The starting design was an 84-residue minibinder that rested its third and fourth helices against a secretion system C-terminal sorting domain-containing protein from Porphyromonas gingivalis.

Target sequence: MSQIAGYFSSDSGVYPNPVKDVLNIKHEGDFGVRIFDFSGRLVLSMENTRMIGVKFLTAGAYVIKLMTQGSTPAERFIKL

Starting binder: SKAEKEIRRLVAEVLRKGERASKKEMKRLVRNFIRRVRKFQKSPATKLESKQLISQIEQGISKETIKRMLNAFEDQLIEDQRAQ

Computed backbone of the complex, before any changes:
């Protein structure tokens, strides 16, 4: 039975961390991508993409959240 | 190089024209710019960034964000030319 989780499964994730230019997403199925800065402000919203150009983001801590029907796994990453 | 100078010129033009542009005008400026630099988009990273930029302007992201994305895109376009 699948569960609604706030974390990526062992076979899913985002990399590299820290990241300079392109953030990669390993996750099965369709999803929306939402990236928030440290203060919780939405700074990027994309659909069904597994590569995110993050060069435009200022250095710091961010959260990436994948929006699916049953769960919203999230991960913190550091932008260099 | 000749390509690098042209890339810088095209980016400067978009930024200059975009300073007082409405959101609708900015969308048009960015789309036109992307078309004009397509020949310089050599790497997967640059092609990703152009697609991402189009997606963000369609969503009405702020001009501040678009300017940051244009500057980052310029850097990537230049890197593509030097990697050849």
């Amino acid at each position: 039975m699948s569960q609604i989780a706030g974390y990526f499964s062992s076979d899913s994730g985002v990399y590299p961390n820290p990241v300079k230019d392109v953030l990669n997403i390993k996750h099965e199925g369709d999803f929306g991508v939402r990236i928030f800065d440290f203060s919780g402000r939405l700074v990027l919203s994309m659909e069904n993409t597994r590569m995110i150009g993050v060069k435009f983001l200022t250095a710091g801590a961010y959260v990436i959240k994948l929006m699916t029907q049953g769960s919203t796994p999230a991960e913190r990453f550091i932008k260099l | 190089s000749k390509a690098e100078k042209e890339i810088r010129r095209l980016v400067a033009e978009v930024l200059r024209k975009g300073e007082r542009a409405s959101k609708k005008e900015m969308k048009r400026l960015v789309r036109n710019f992307i078309r004009r630099v397509r020949k310089f988009q050599k790497s997967p990273a640059t092609k990703l960034e152009s697609k991402q930029l189009i997606s963000q302007i369609e969503q009405g992201i702020s001009k501040e964000t678009i300017k940051r994305m244009l500057n980052a895109f310029e850097d990537q376009l230049i890197e593509d030319q030097r990697a050849q």

The third helix lay across target strand residues including Leu44, Met46 and Met51, while the fourth covered the target loop bearing Lys55 and Phe56. All structures and effects described here were predicted, and none was measured. Every mutation was in the binder, and each mutant was built from and compared with the best design so far.

The first mutant changed leucine 48 to asparagine and methionine 69 to proline. The leucine had packed against target Val22 and Met51, the methionine against target Phe56. Predicted affinity sank far below the starting design's. No reliable pose emerged; asparagine may have spoiled a hydrophobic contact, and proline tends to break helices.

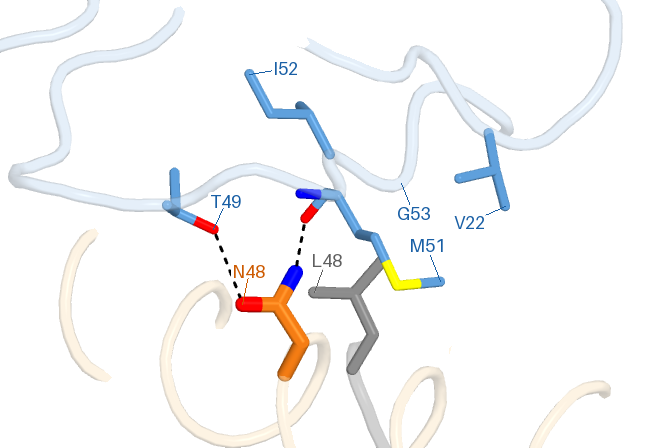
Leucine 48 to asparagine near target Val22 and Met51, with the old side chain gray, the new one orange and target residues blue. The close-ups each come from a single predicted structure, whose polar contacts are dashed; the text follows the consensus of the predictions, so the two can differ.

Leucine 48 to histidine, at that same hydrophobic patch, came with arginine 68 to glutamine, where the arginine had hydrogen-bonded to the backbone of target Phe56. Computed affinity was reduced. The binder's placement was uncertain, though polar histidine plausibly suited the patch less than leucine.

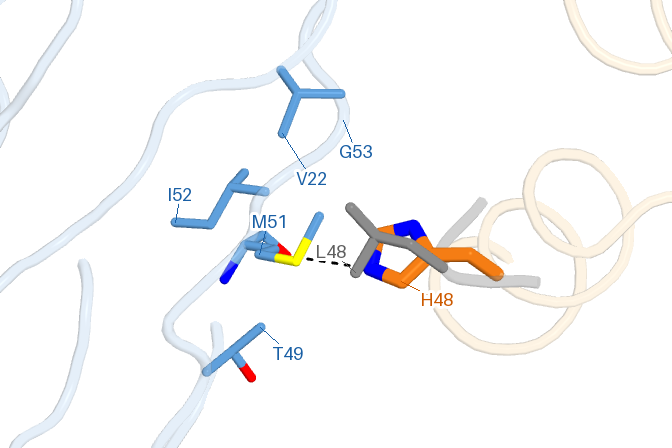
Leucine 48 to histidine near target Val22 and Met51.

Arginine 68 to leucine replaced that hydrogen-bonding residue, alongside glutamine 76 to glutamate at a position grazing target Lys55. The predicted effect on binding was unfavorable. Leucine's side chain cannot hydrogen-bond, but without a dependable pose neither mutation could be singled out.

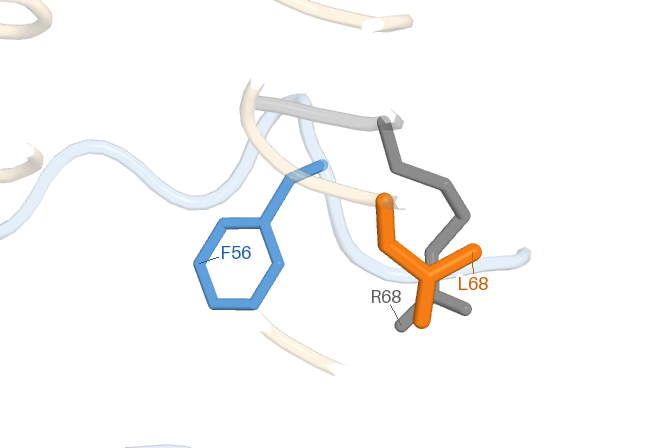
Arginine 68 to leucine beside target Phe56.

Glutamine 52 to glutamate was paired with serine 55 to glycine. The glutamine had packed against target Leu44, Met46 and Gly53 and hydrogen-bonded to the Gly53 backbone; the serine had touched target Met46. Modelled binding was greatly reduced, and no clear pose formed. Glutamate lacks the amide's hydrogen-bond donor, and glycine may have loosened the helix.

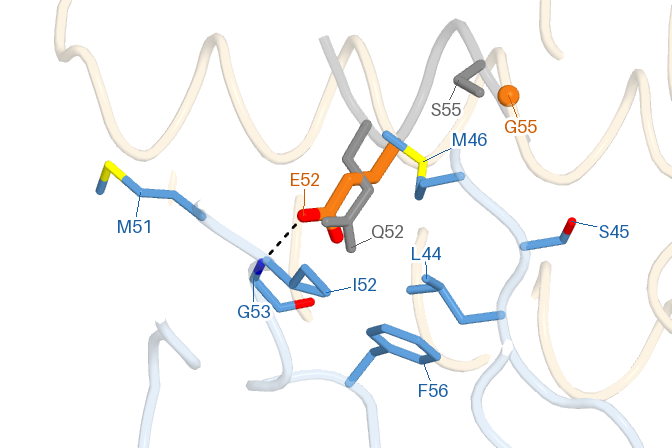
Glutamine 52 to glutamate and serine 55 to glycine near target Leu44, Met46 and Gly53.

Next came glutamine 56 to aspartate and arginine 68 to isoleucine. The glutamine had rested on target Leu44, and the two had hydrogen-bonded to the backbone of target Ser45 and Phe56, respectively. Predicted affinity fell far below the start. The docking was unreliable, but a charge beside the target's leucine may have been costly.

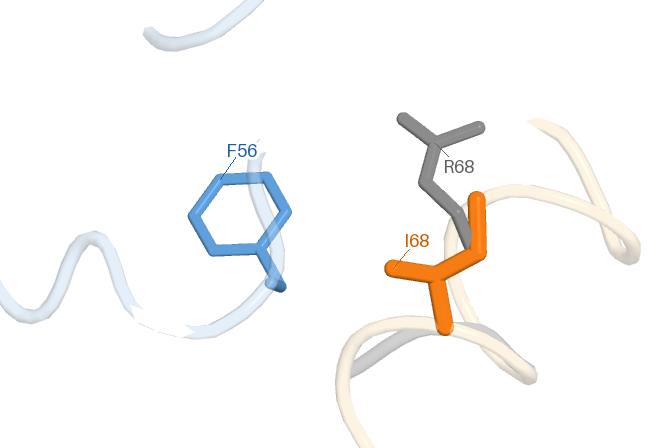
Arginine 68 to isoleucine beside target Phe56, with the mutant overlaid on the earlier design's pose.

Alanine 45 to isoleucine, at a position without steady target contact, accompanied glutamine 56 to methionine, over target Leu44 and Ser45. Computed affinity improved, making this the best design so far. Binder Ile45 reached target Val22, while binder Met56 stayed on Leu44 without the hydrogen bond. Added hydrophobic packing probably outweighed that loss, though the credit could not be divided.

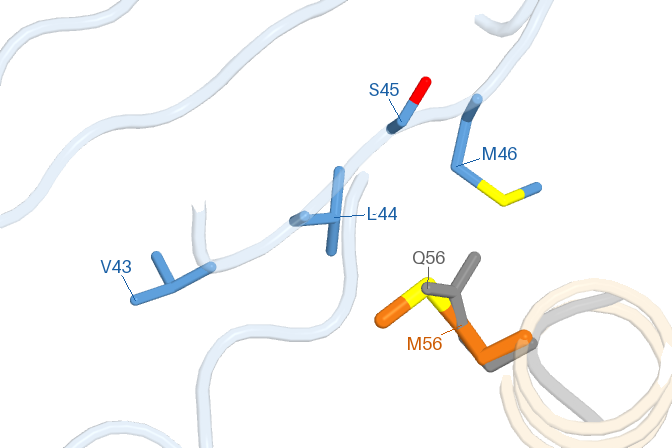
Glutamine 56 to methionine near target Leu44 and Ser45.

Leucine 48 to alanine and aspartate 75 to serine altered residues that had packed on target Met51 and brushed target Lys55, respectively. The predicted effect was strongly unfavorable. No trustworthy pose remained, perhaps because alanine was too short to cover Met51.

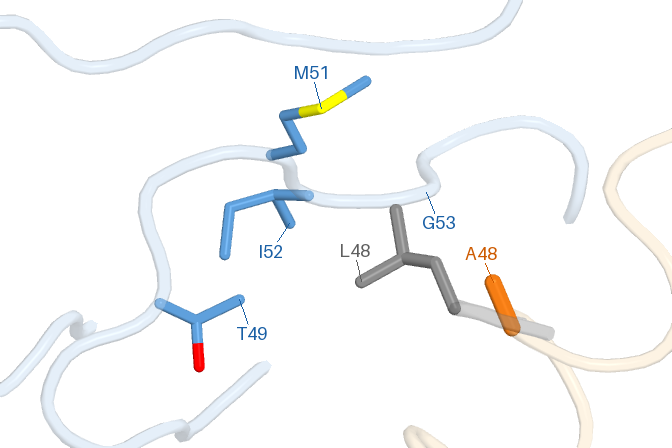
Leucine 48 to alanine near target Met51 and Ile52.

Glutamine 52 to tyrosine was combined with alanine 72 to aspartate. The glutamine had contacted target Met46 and bonded to the target's Gly53 backbone; the alanine had sat against target Lys55 and Phe56. Modelled binding dropped sharply, leaving the pose unresolved. Tyrosine may have crowded the strands, or aspartate may have been ill suited beside the aromatic ring.

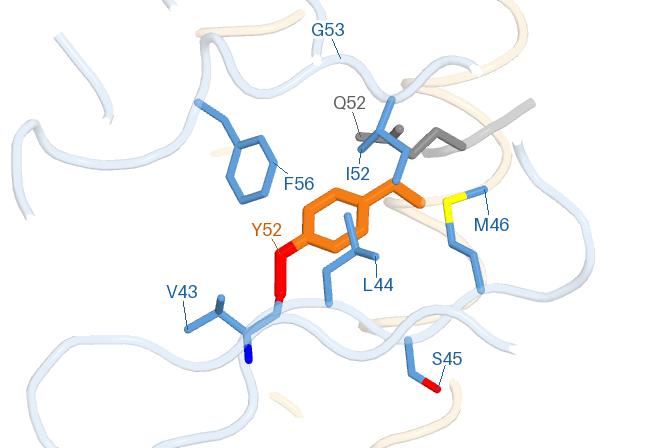
Glutamine 52 to tyrosine near target Met46 and Gly53.

Alanine 72 to glutamate revisited that position, together with glutamate 79 to glutamine, where the glutamate then only skimmed target Lys55. Predicted affinity sank below the best design so far. Binder Glu72 kept its packing and formed a salt bridge with Lys55, and Gln79 stayed marginal. Binder Ile61 gained target Leu42, while Ile45 lost target Val22. These mixed changes did not clearly explain the decline.

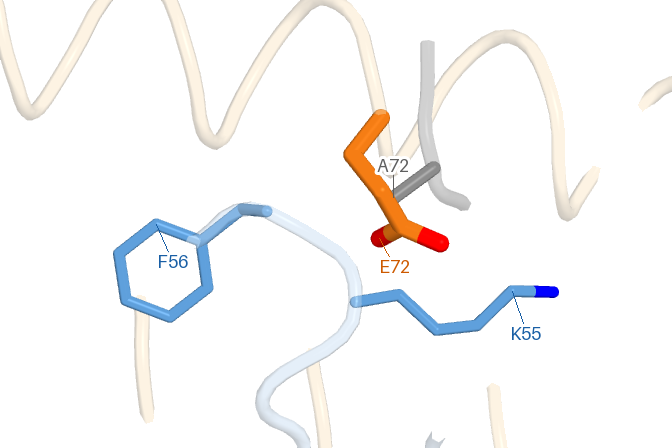
Alanine 72 to glutamate beside target Lys55 and Phe56.

Methionine 69 to alanine and glutamine 76 to glutamate changed residues that had lain on target Phe56 and grazed target Lys55. Computed affinity improved greatly, and both mutations were carried forward. Binder Ala69 still touched Phe56, Glu76 formed a salt bridge with Lys55, and Ile61 met target Leu42. The smaller side chain may have let the helix settle closer. Glu76 had also appeared in an unfavorable mutant, so its charge alone did not guarantee a gain.

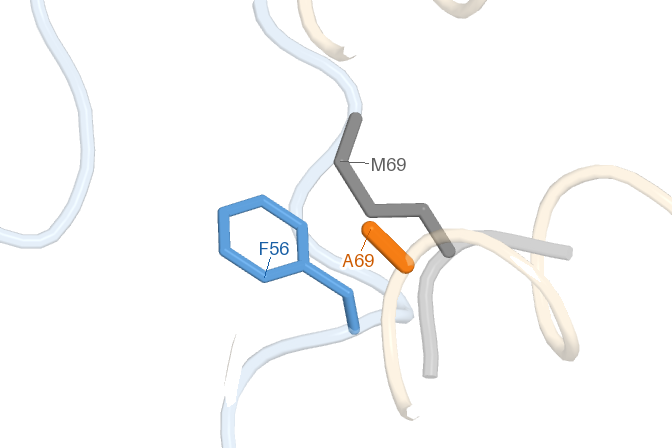
Methionine 69 to alanine beside target Phe56.

Another mutant combined isoleucine 45 to methionine, glutamine 52 to asparagine, threonine 65 to aspartate and alanine 69 to glutamate. The isoleucine had only brushed target Val22, Met51 and Gly53, the glutamine had held its Gly53 backbone bond, and the other two had packed on target Phe56. The predicted effect was strongly unfavorable, with no convincing pose. Acids probably suited the aromatic ring poorly, and asparagine may have fallen short of Gly53.

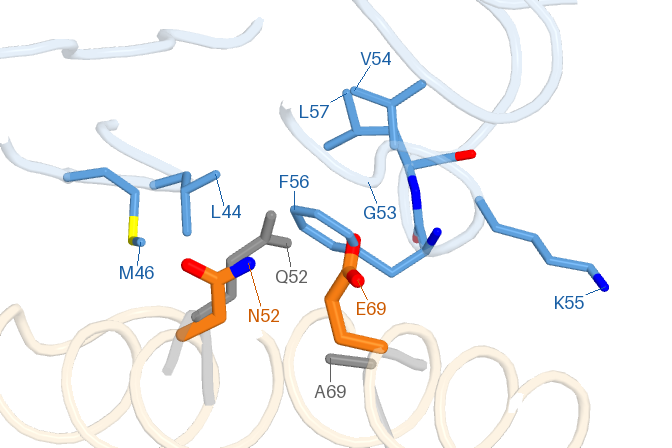
Glutamine 52 to asparagine and alanine 69 to glutamate near target Gly53 and Phe56, with the mutant overlaid on the earlier design's pose.

Lysine 5 to arginine and glutamine 41 to methionine, neither in steady target contact, came with glutamine 59 to asparagine and arginine 68 to asparagine. Binder Gln59 had packed on target Ser45; Arg68 had touched target Phe56 and Thr58 and bonded to the Phe56 backbone. Modelled binding improved, and this became the best design so far. Binder Arg5 and Met41 still made no steady contact, Asn59 only grazed Ser45, and Asn68 kept just the Phe56 packing. The contacts did not explain the gain.

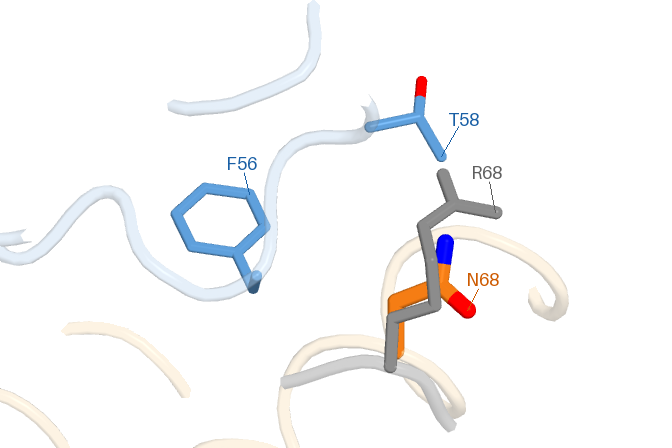
Arginine 68 to asparagine near target Phe56 and Thr58.

Threonine 65 to valine and alanine 69 to phenylalanine replaced residues packed on target Phe56. Predicted affinity fell far below the best design so far. Both still touched Phe56, and binder Val65 added target Val43. Binder Gln52 gained target Ile52, Ile61 gained target Leu44, and Glu64 formed a salt bridge with target Arg41, but binder Leu48 lost Ile52 and Asn68 lost Phe56. The bulky ring may have shifted the binder into a poorer fit.

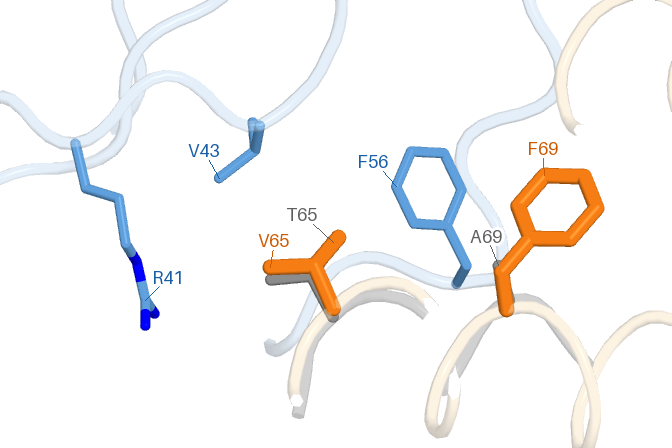
Threonine 65 to valine and alanine 69 to phenylalanine near target Arg41, Val43 and Phe56.

Leucine 48 to methionine, lysine 51 to arginine, asparagine 68 to serine and glutamate 76 to glutamine were made together. In order, the old residues had packed on target Met51 and Ile52, brushed target Met46, rested on target Phe56 and formed a salt bridge with target Lys55. Computed affinity was greatly reduced. Binder Met48 traded Ile52 for target Thr49, Arg51 packed on Met46, Ser68 bonded to the Phe56 backbone, and Gln76 only skimmed Lys55. Losing the salt bridge and the leucine's fit plausibly outweighed the additions.

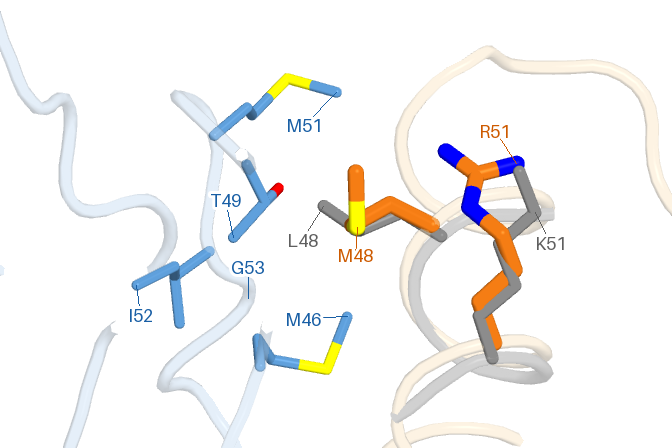
Leucine 48 to methionine and lysine 51 to arginine near target Met46, Thr49, Met51 and Ile52.

Lysine 51 to alanine and glutamine 52 to glycine joined aspartate 75 to serine and glutamate 79 to proline. The lysine and aspartate had grazed target Met46 and Lys55, respectively; the glutamine had bonded to target Gly53, and the glutamate had formed a salt bridge with Lys55. The predicted effect was strongly unfavorable, and no pose could be trusted. Glycine and proline removed interacting side chains and may have destabilized both helices.

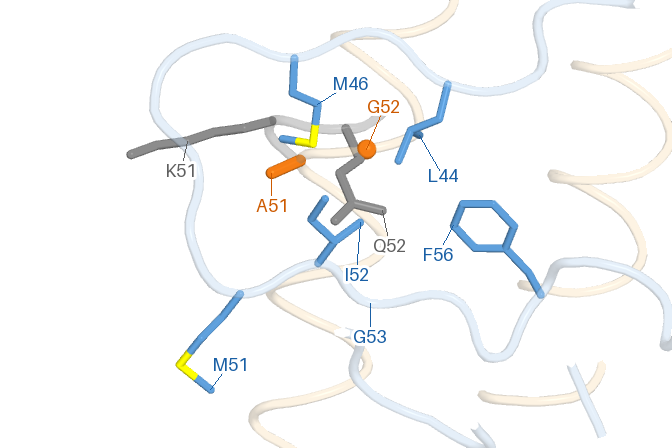
Glutamine 52 to glycine and lysine 51 to alanine near target Leu44, Met46 and Gly53.

Lysine 51 to isoleucine, at the edge of target Met46, was paired with glutamine 52 to tyrosine, where the glutamine had packed on target Leu44 and Met46 and bonded to Gly53. Modelled binding was greatly reduced, without a settled pose. Both mutants with binder Tyr52 fared badly, suggesting that the ring could not replace the amide.

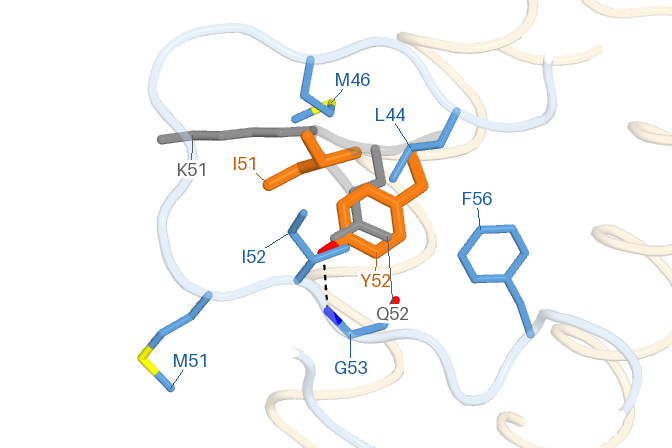
Glutamine 52 to tyrosine and lysine 51 to isoleucine near target Leu44, Met46 and Gly53.

The best design overall carried binder Arg5, Met41, Ile45, Met56, Asn59, Asn68, Ala69 and Glu76. It had a confidently modelled interface and was predicted to bind far better than the start.

Final binder: SKAEREIRRLVAEVLRKGERASKKEMKRLVRNFIRRVRKFMKSPITKLESKQLISMIENGISKETIKNALNAFEDELIEDQRAQ

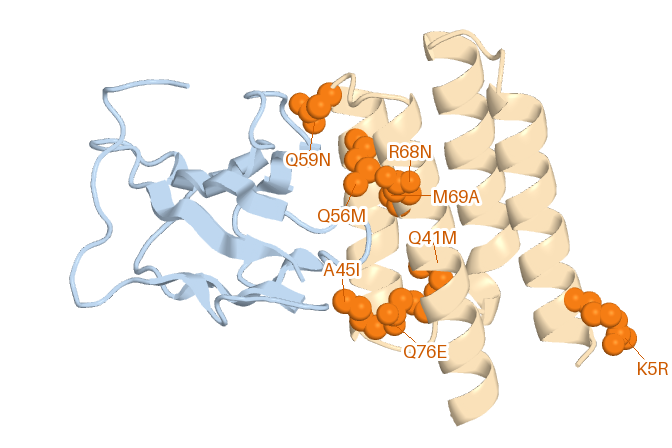
The final complex, with the target pale blue, the binder pale orange and side chains differing from the start as orange spheres.

Although no mutation was tested alone, the predictions favored a consistent arrangement. Along the target's strands, they favored binder Leu48 on target Met51 and Ile52, and binder Gln52 lying over target Leu44 and Met46 while bonding to the Gly53 backbone. Every mutant replacing either did worse. Hydrophobic binder Met56 covered target Leu44 and Phe56, Ile61 covered target Leu42 and Val43, and binder Ser55 bonded to the backbone of target Ser45.

At the target's loop, the predictions favored small or modest side chains around Phe56, namely binder Thr65, Asn68, Ala69 and Ala72, with binder Glu76 and Glu79 farther along the helix to pair with target Lys55. They argued against acids at binder positions 52, 56, 65, 69 and 72, an aromatic ring at 52 or 69, and glycine or proline in the contacting helices.